# Editing a minibinder against a bifunctional DNA primase/polymerase

The surface covered by this binder lay in the N-terminal region of a bifunctional DNA primase/polymerase. It comprised an alanine-rich helix, nonpolar side chains from neighbouring strands, the start of the chain and loops bearing several arginines.

Target sequence: MTDRDRWVVHRADKAPRQLNGSFASSIDSATWSSFADASAVAAVNPVGLGFVLNGDGIACVDLDHCLVDGVLEPWAESLLASVPRTFVEVSPSGTGLHVWGLGVVGAGRRRGNVEMYDRGRYITVTGRVWDSAPRRLLNIQSFIDDVVRGFDRVDSAQIVA

Starting binder, 80 residues: QSKLVIIVFPSGKRKVVEVRDDDSLVQLDEKGNPIPISDAVRPIAYLFLMEFDLEGPNSSDPDVLFEKTFPNMTIRLYRQ

In silico complex, binder last:
């Protein structure tokens, strides 16, 4: 991750920004910076780091509103039961989780509090490790596929019913 | 078995993070006293350590396990 020149910063509103404070774009590489330059800005300004997904095989599954007072909600606990031991972190708000790994999502997918991306999106990076998650990006394709099957089952049931 | 991550920024400012035996991160002040790790320092140290876990030792300095040198920033992992 640190050897890729696709870092942005964010303020409390989490909108992606260039190092000069202008808005960044998850699809315009001219608005991205190196890890070192973004880190230097974050060290002296009240901003966080964000990483842009560009289809190189790094994926993120974003579970929103899955933590209440630091306790994992039952729906998220069930979903995460099969996730391999990959990097998982707490979002800046303290209420979400980012499951990082290697895999392909294709078009971004969202249902309820669960989103998945491998490109065309930036994700905040906190390093606030969840549940002693290892410092590794593992292959999470089976987890991604399981989440997609869960989305498709709900959609199919609505059509058939 | 604890280790130190030392981040040197372009200004010459240094940030020191202790990696404890349970892999938790604690920032140290200039006197070596623990302070809360800042929201900026935590991801920098964590992502650097992720690269160390992947790559293994890369320095000929006997005190340094792993080093990353960027144009404007150097991060080193020291033995304690």
């Amino acid at each position: 991750m640190t050897d890729r020149d696709r870092w942005v910063v964010h303020r409390a509103d989490k909108a992606p920004r260039q190092l000069n404070g202008s808005f960044a774009s998850s699809i315009d590489s001219a608005t991205w910076s190196s890890f070192a330059d973004a880190s230097a800005v974050a060290a002296v300004n009240p901003v966080g780091l964000g990483f842009v997904l560009n289809g190189d095989g790094i994926a993120c599954v974003d579970l929103d509103h899955c933590l209440v007072d630091g306790v994992l909600e039952p729906w998220a606990e069930s979903l995460l039961a099969s996730v391999p031991r990959t990097f998982v972190e707490v979002s800046p708000s303290g209420t979400g989780l980012h499951v990082w790994g290697l895999g392909v999502v294709g078009a971004g997918r969202r249902r309820g509090n669960v989103e998945m991306y491998d490109r065309g999106r930036y994700i905040t990076v906190t390093g606030r490790v969840w549940d002693s998650a290892p410092r590794r990006l593992l292959n999470i394709q089976s987890f991604i596929d399981d989440v997609v099957r869960g989305f498709d089952r709900v959609d199919s049931a609505q059509i058939v019913a | 078995q604890s280790k130190l991550v030392i981040i040197v920024f372009p200004s010459g400012k240094r940030k020191v993070v202790e990696v404890r035996d349970d892999d938790s991160l604690v920032q140290l002040d200039e006197k070596g006293n623990p302070i809360p790790i800042s929201d900026a320092v935590r991801p920098i140290a964590y992502l650097f350590l992720m690269e160390f876990d992947l790559e293994g030792p890369n320095s000929s300095d006997p005190d340094v396990l792993f080093e990353k040198t960027f144009p404007n920033m150097t991060i080193r992992l020291y033995r304690q």

The binder met this surface mainly through its first helix, helped by nearby strands and loops. Each design was made from the best so far, the incumbent, and compared with it. All structures and binding outcomes were computed, not measured.

## The binder's interface helix

Given isoleucine in place of Met50, the first design was expected to bind far less well than the starting binder. Methionine had reached the target's Phe87, Arg135 and Leu137, while isoleucine touched only Arg135, and binder Met73 also lost target Phe35. In this setting, the shorter, branched side chain apparently could not reach the nonpolar patch.

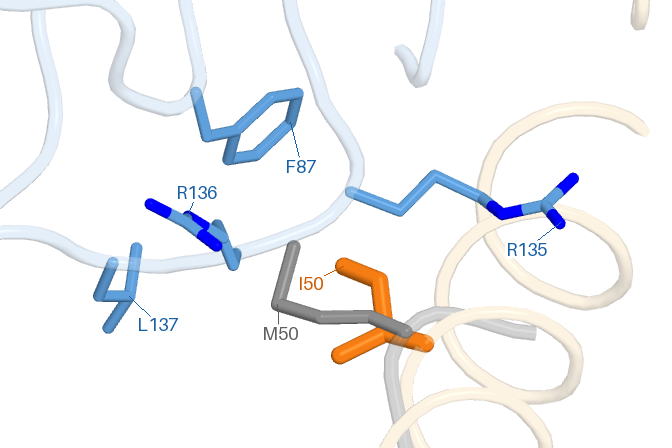
Isoleucine (orange) in place of Met50 (gray), with target Phe87, Arg135, Arg136 and Leu137 in blue. Each close-up shows one of several predicted models, with close polar atoms joined by dashes; the text goes by what most predictions agree on, which may be fewer bonds.

Histidine in place of Ile44 was predicted to make binding much weaker. Isoleucine had rested against Phe35 and Ser39 on the target helix, and the variant could not be placed reliably. A wider, more polar ring probably suited that spot poorly.

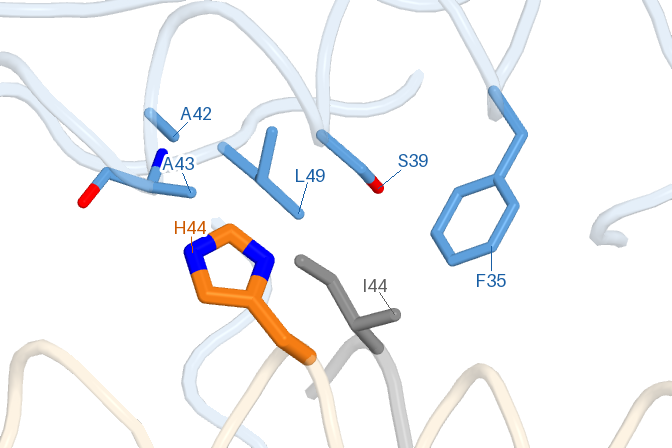
Histidine in place of Ile44, with target Phe35, Ser39 and Leu49.

Grafting in lysines in place of Arg42 and Ile44 greatly loosened the modelled grip. Arg42 had lain against target Gly127 and Arg128, but no dependable docking now emerged. Burying a charge at position 44 was a plausible cause, though the edits were not separated.

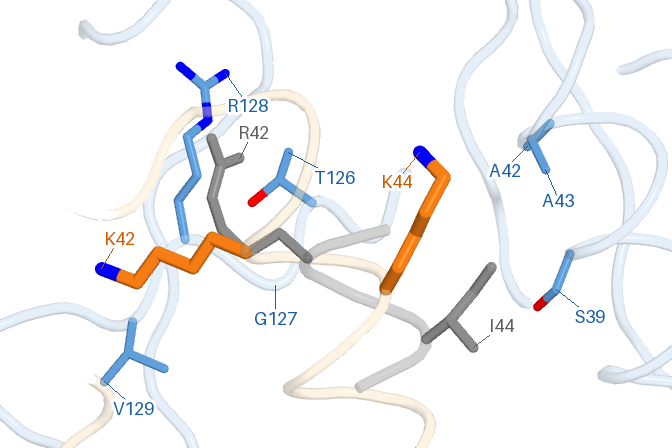
Lysines in place of Arg42 and Ile44, with target Ser39, Gly127 and Arg128.

With glutamates in place of Tyr46 and Met50, the binder was predicted to grip far worse. Tyrosine had covered target Phe87, Gly127, Val129 and Arg135 and hydrogen-bonded to the Pro134 backbone. The variant's position was uncertain, suggesting that nearby arginines could not compensate for putting acids on a partly nonpolar surface.

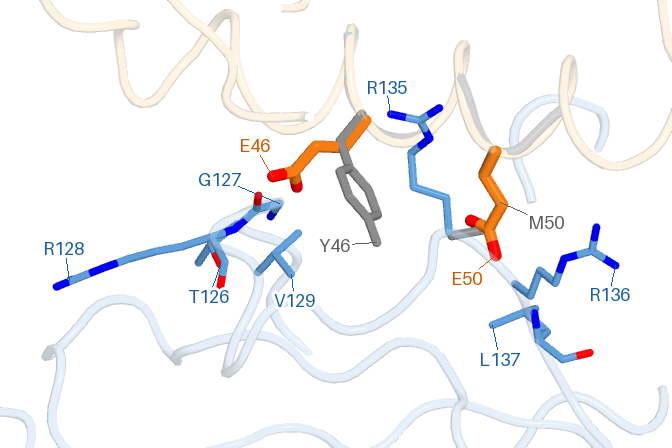
Glutamates in place of Tyr46 and Met50, laid onto the earlier pose, with target Gly127, Val129, Arg135 and Leu137.

## A flanking strand and the helix face

For tryptophan in place of Phe70, on a binder strand, predicted binding improved, and this design became the incumbent. Both rings lay against target Phe35 and Ala36, where the larger indole may have covered more surface. Binder Asp39 also gained a salt bridge to target Arg128.

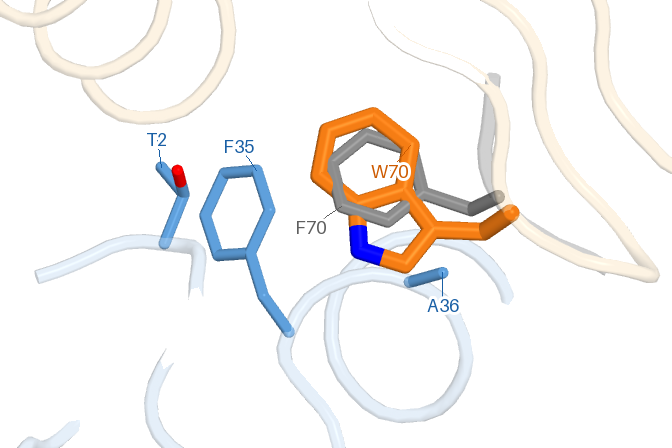
Tryptophan in place of Phe70, with target Thr2, Phe35 and Ala36.

Given glutamate in place of Met50, the next design was expected to fall far short of the incumbent. No credible bound arrangement was found. Methionine's contacts with target Phe87 and Leu137 suggested why: a carboxylate there would have to shed water for little return.

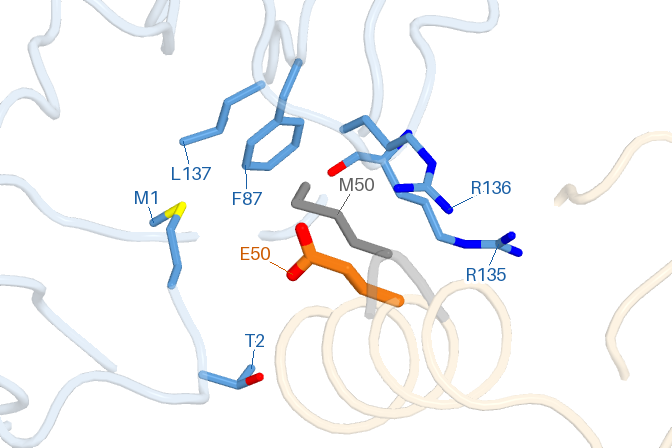
Glutamate in place of Met50, with target Phe87, Arg135 and Leu137.

On the next prediction, glutamate in place of Asp53 made essentially no difference to binding, and aspartate stayed. Either acid at this helix position formed a salt bridge with target Arg135, so the extra length seemed to add little. The bridge from binder Asp39 to target Arg128 disappeared.

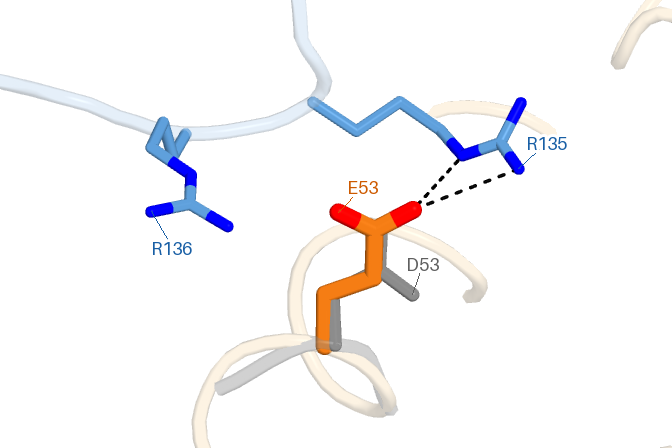
Glutamate in place of Asp53, with target Arg135 and Arg136.

Putting leucine in place of Pro43, early in the helix, loosened the predicted grip. Both residues touched target Leu49, Val125 and Thr126, while binder Glu51 moved its hydrogen bond from the target's Met1 backbone to Thr2. These contacts did not explain the loss.

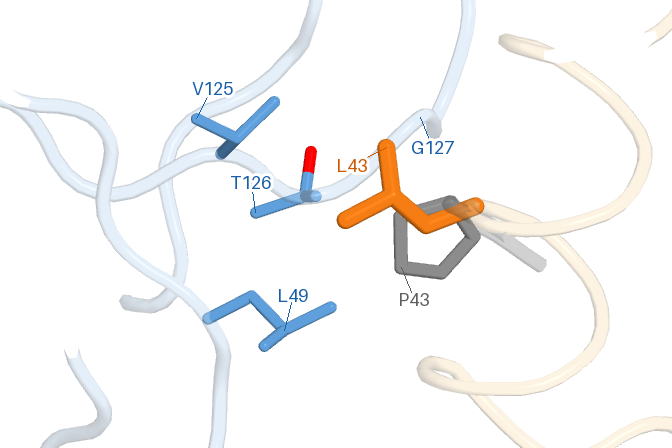
Leucine in place of Pro43, with target Leu49, Val125 and Thr126.

## The target's N-terminus and helix

With aspartate in place of Glu51, the binder was computed to grip better, and the edit was kept. Glutamate had touched target Thr2 and bonded to the Met1 backbone, but sat close to the like-charged Asp3. Aspartate touched and hydrogen-bonded to Thr2 without that close approach, so shortening this helix side chain probably eased repulsion. The gain came despite loss of the bridge between binder Asp39 and target Arg128.

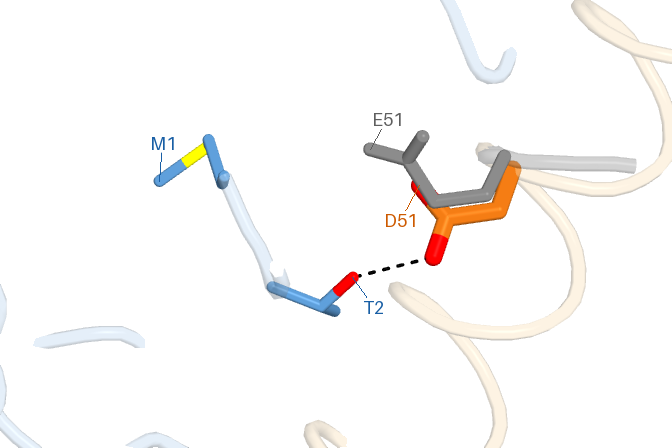
Aspartate in place of Glu51, with target Met1 and Thr2.

For serine in place of Ile44, predicted binding deteriorated sharply. Serine still touched target Phe35 and made a hydrogen bond to Ser39. Elsewhere, binder Asp39 regained its bridge and Asp51 stopped packing against target Thr2. The new polar bonds apparently could not replace isoleucine's nonpolar bulk.

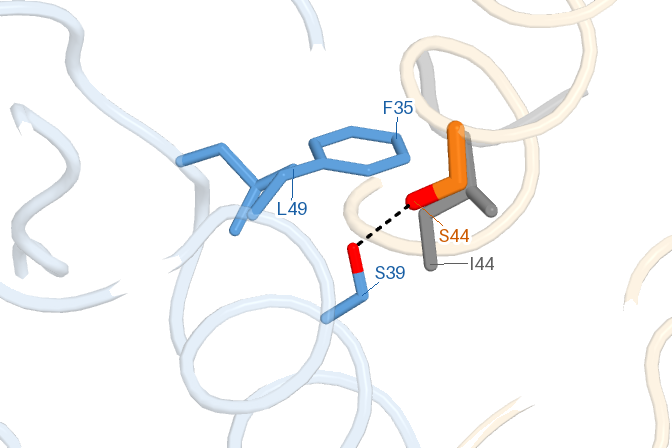
Serine in place of Ile44, with target Phe35, Ser39 and Leu49.

Given histidine in place of Asn72, in a binder loop, the design was expected to bind about as well as the incumbent, which stayed. Asparagine had hydrogen-bonded to target Asp37, whereas histidine found no consistent partner, and binder Ala40 lost target Ala42. That bond was probably worth little, as is common where water competes.

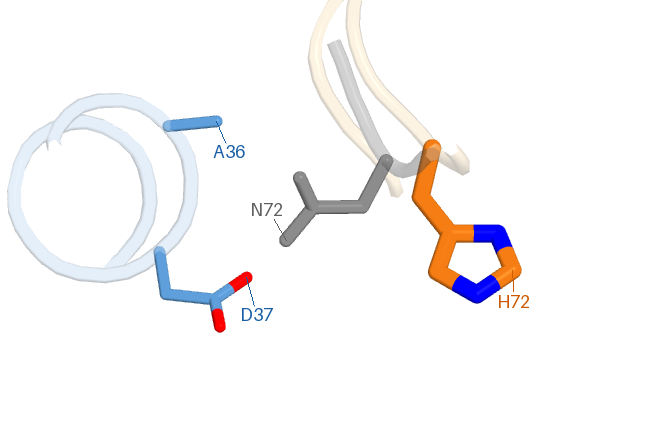
Histidine in place of Asn72, with target Ala36 and Asp37.

## Along the target's arginine-bearing loops

Threonine in place of Tyr46, together with isoleucine in place of Met50, was predicted to make binding stronger, and both were carried forward. Threonine retained target Phe87, Gly127 and Arg135 but gave up Val129 and the Pro134 bond. Isoleucine now reached Phe87 and Leu137 as well as Arg135.

Binder Asp23 traded its salt bridge with target Arg135 for a backbone hydrogen bond, and binder Leu25 met the same arginine. Meanwhile, binder Phe9 and Ala40 lost contacts on the target helix. Since isoleucine had fared badly beside tyrosine, removing the large ring may have let the binder settle nearer the loop. However, threonine was never tried alone, and Trp70 and Asp51 had also arrived in between.

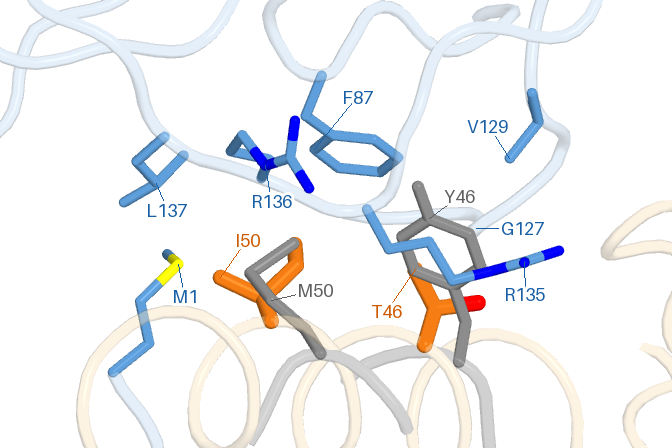
Threonine in place of Tyr46 and isoleucine in place of Met50, with target Phe87, Gly127, Arg135 and Leu137.

For serine in place of Thr46, modelled binding held about level, and threonine stayed. Packing against target Phe87, Gly127 and Arg135 gave way to a hydrogen bond with Arg135, perhaps an even trade.

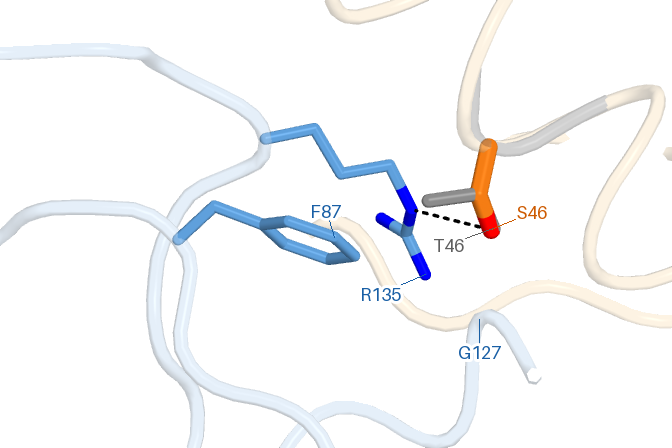
Serine in place of Thr46, with target Phe87, Gly127 and Arg135.

Given glutamate in place of Arg42, the design was expected to bind far less well than the incumbent. Arginine had packed against target Gly127 and Arg128 despite the latter's like charge, yet reversing the charge left no trustworthy complex. Its long side chain may have mattered more than the repulsion.

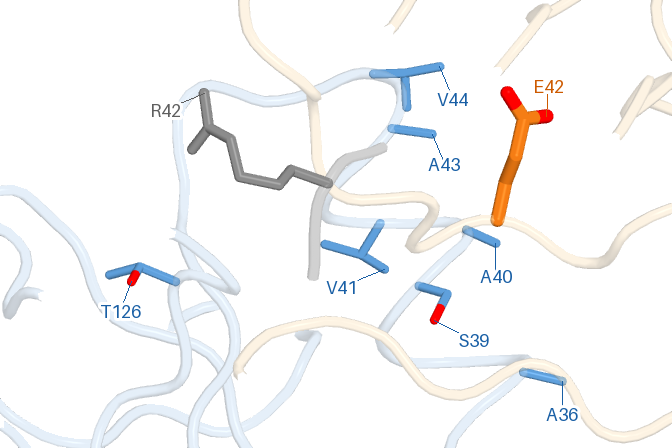
Glutamate in place of Arg42, laid onto the earlier pose, with target Ser39, Ala43 and Thr126.

Glutamine in place of Asp53 made predicted binding no different overall and was not adopted. In this incumbent, aspartate formed its salt bridge with target Arg136. Glutamine kept the contact without the charge pairing, suggesting that the bridge was dispensable.

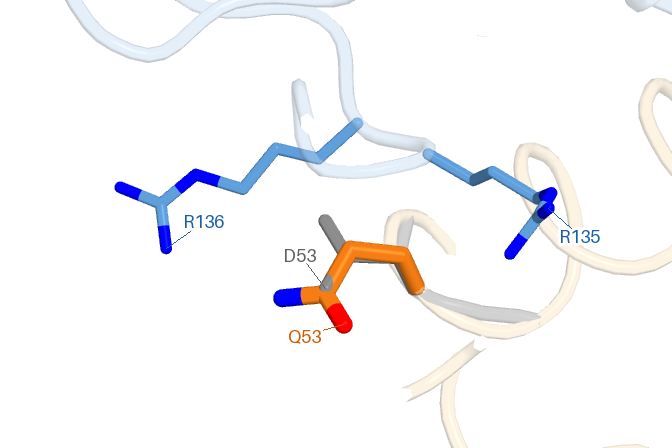
Glutamine in place of Asp53, with target Arg135 and Arg136.

Grafting in leucine in place of the binder's loop residue Ala40 and glycine in place of Ile50 greatly loosened the computed grip. Leucine packed against target Ala42 and Ala43, which alanine had only grazed, but glycine lost Phe87 and Leu137 and merely brushed Arg135 and Arg136. Binder Leu47 exchanged target Met1 and Val125 for Thr2, and binder Leu25 lost Arg135. New hydrogen bonds from binder Thr46 and Lys68 did not compensate. Glycine, which removes packing and destabilizes helices, was the likelier cause, although neither edit was isolated.

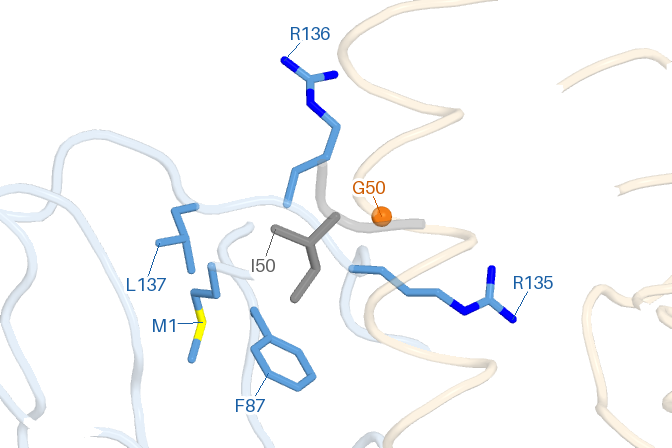
Glycine in place of Ile50, with target Phe87, Arg135, Arg136 and Leu137.

With isoleucine in place of Pro43, the binder was predicted to grip about the same, and proline stayed. Contacts with target Leu49, Val125 and Thr126 persisted, while binder Ala40 gained target Ala42 and binder Phe9 lost target Ser39. The contacts did not reveal why isoleucine was tolerated when leucine, in an earlier incumbent, was not.

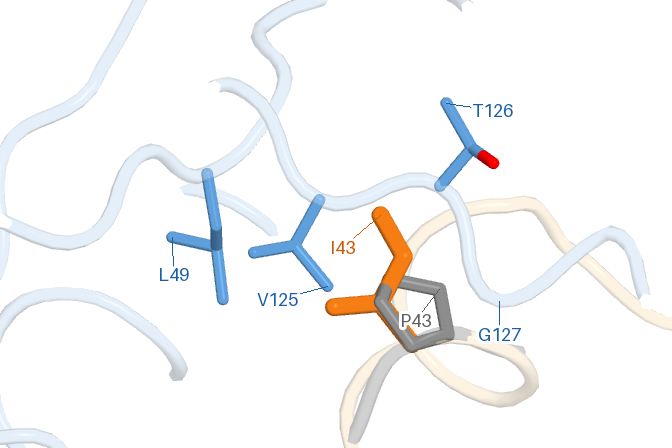
Isoleucine in place of Pro43, with target Leu49, Val125 and Thr126.

## The whole interface

The best design carried Thr46, Ile50, Asp51 and Trp70. It was predicted to bind far better than the start, with a confidently modelled interface.

Final sequence: QSKLVIIVFPSGKRKVVEVRDDDSLVQLDEKGNPIPISDAVRPIATLFLIDFDLEGPNSSDPDVLFEKTWPNMTIRLYRQ

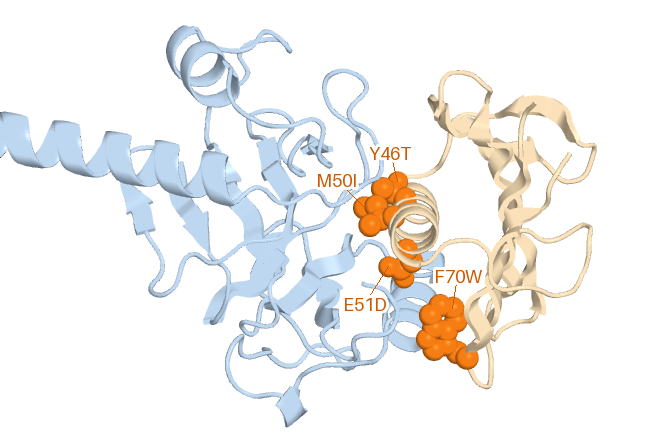
The final complex, with the target pale blue, the binder pale orange and side chains that differ from the start as orange spheres.

The predictions favored a helix with a nonpolar centre: Ile44 against target Phe35, the unvaried Leu47 against Met1, Trp7, Phe35 and Val125, and a hydrophobic residue at 50 reaching Phe87 and Leu137. Positions 46 and 50 seemed best chosen together, with isoleucine at 50 favored beside a small threonine or serine. Around that centre, the predictions preferred arginine at 42, proline or isoleucine at 43, tryptophan at 70, and a short aspartate at 51 that bonded to the target's N-terminus while avoiding Asp3. Binder positions 53 and 72 tolerated the polar alternatives tried.

The choices to avoid, on these predictions, were polar or charged residues at 44, glutamate at 42 or 50, leucine at 43, isoleucine at 50 beside Tyr46, and probably glycine at 50. Despite the target's arginines, added acids were no substitute for close packing.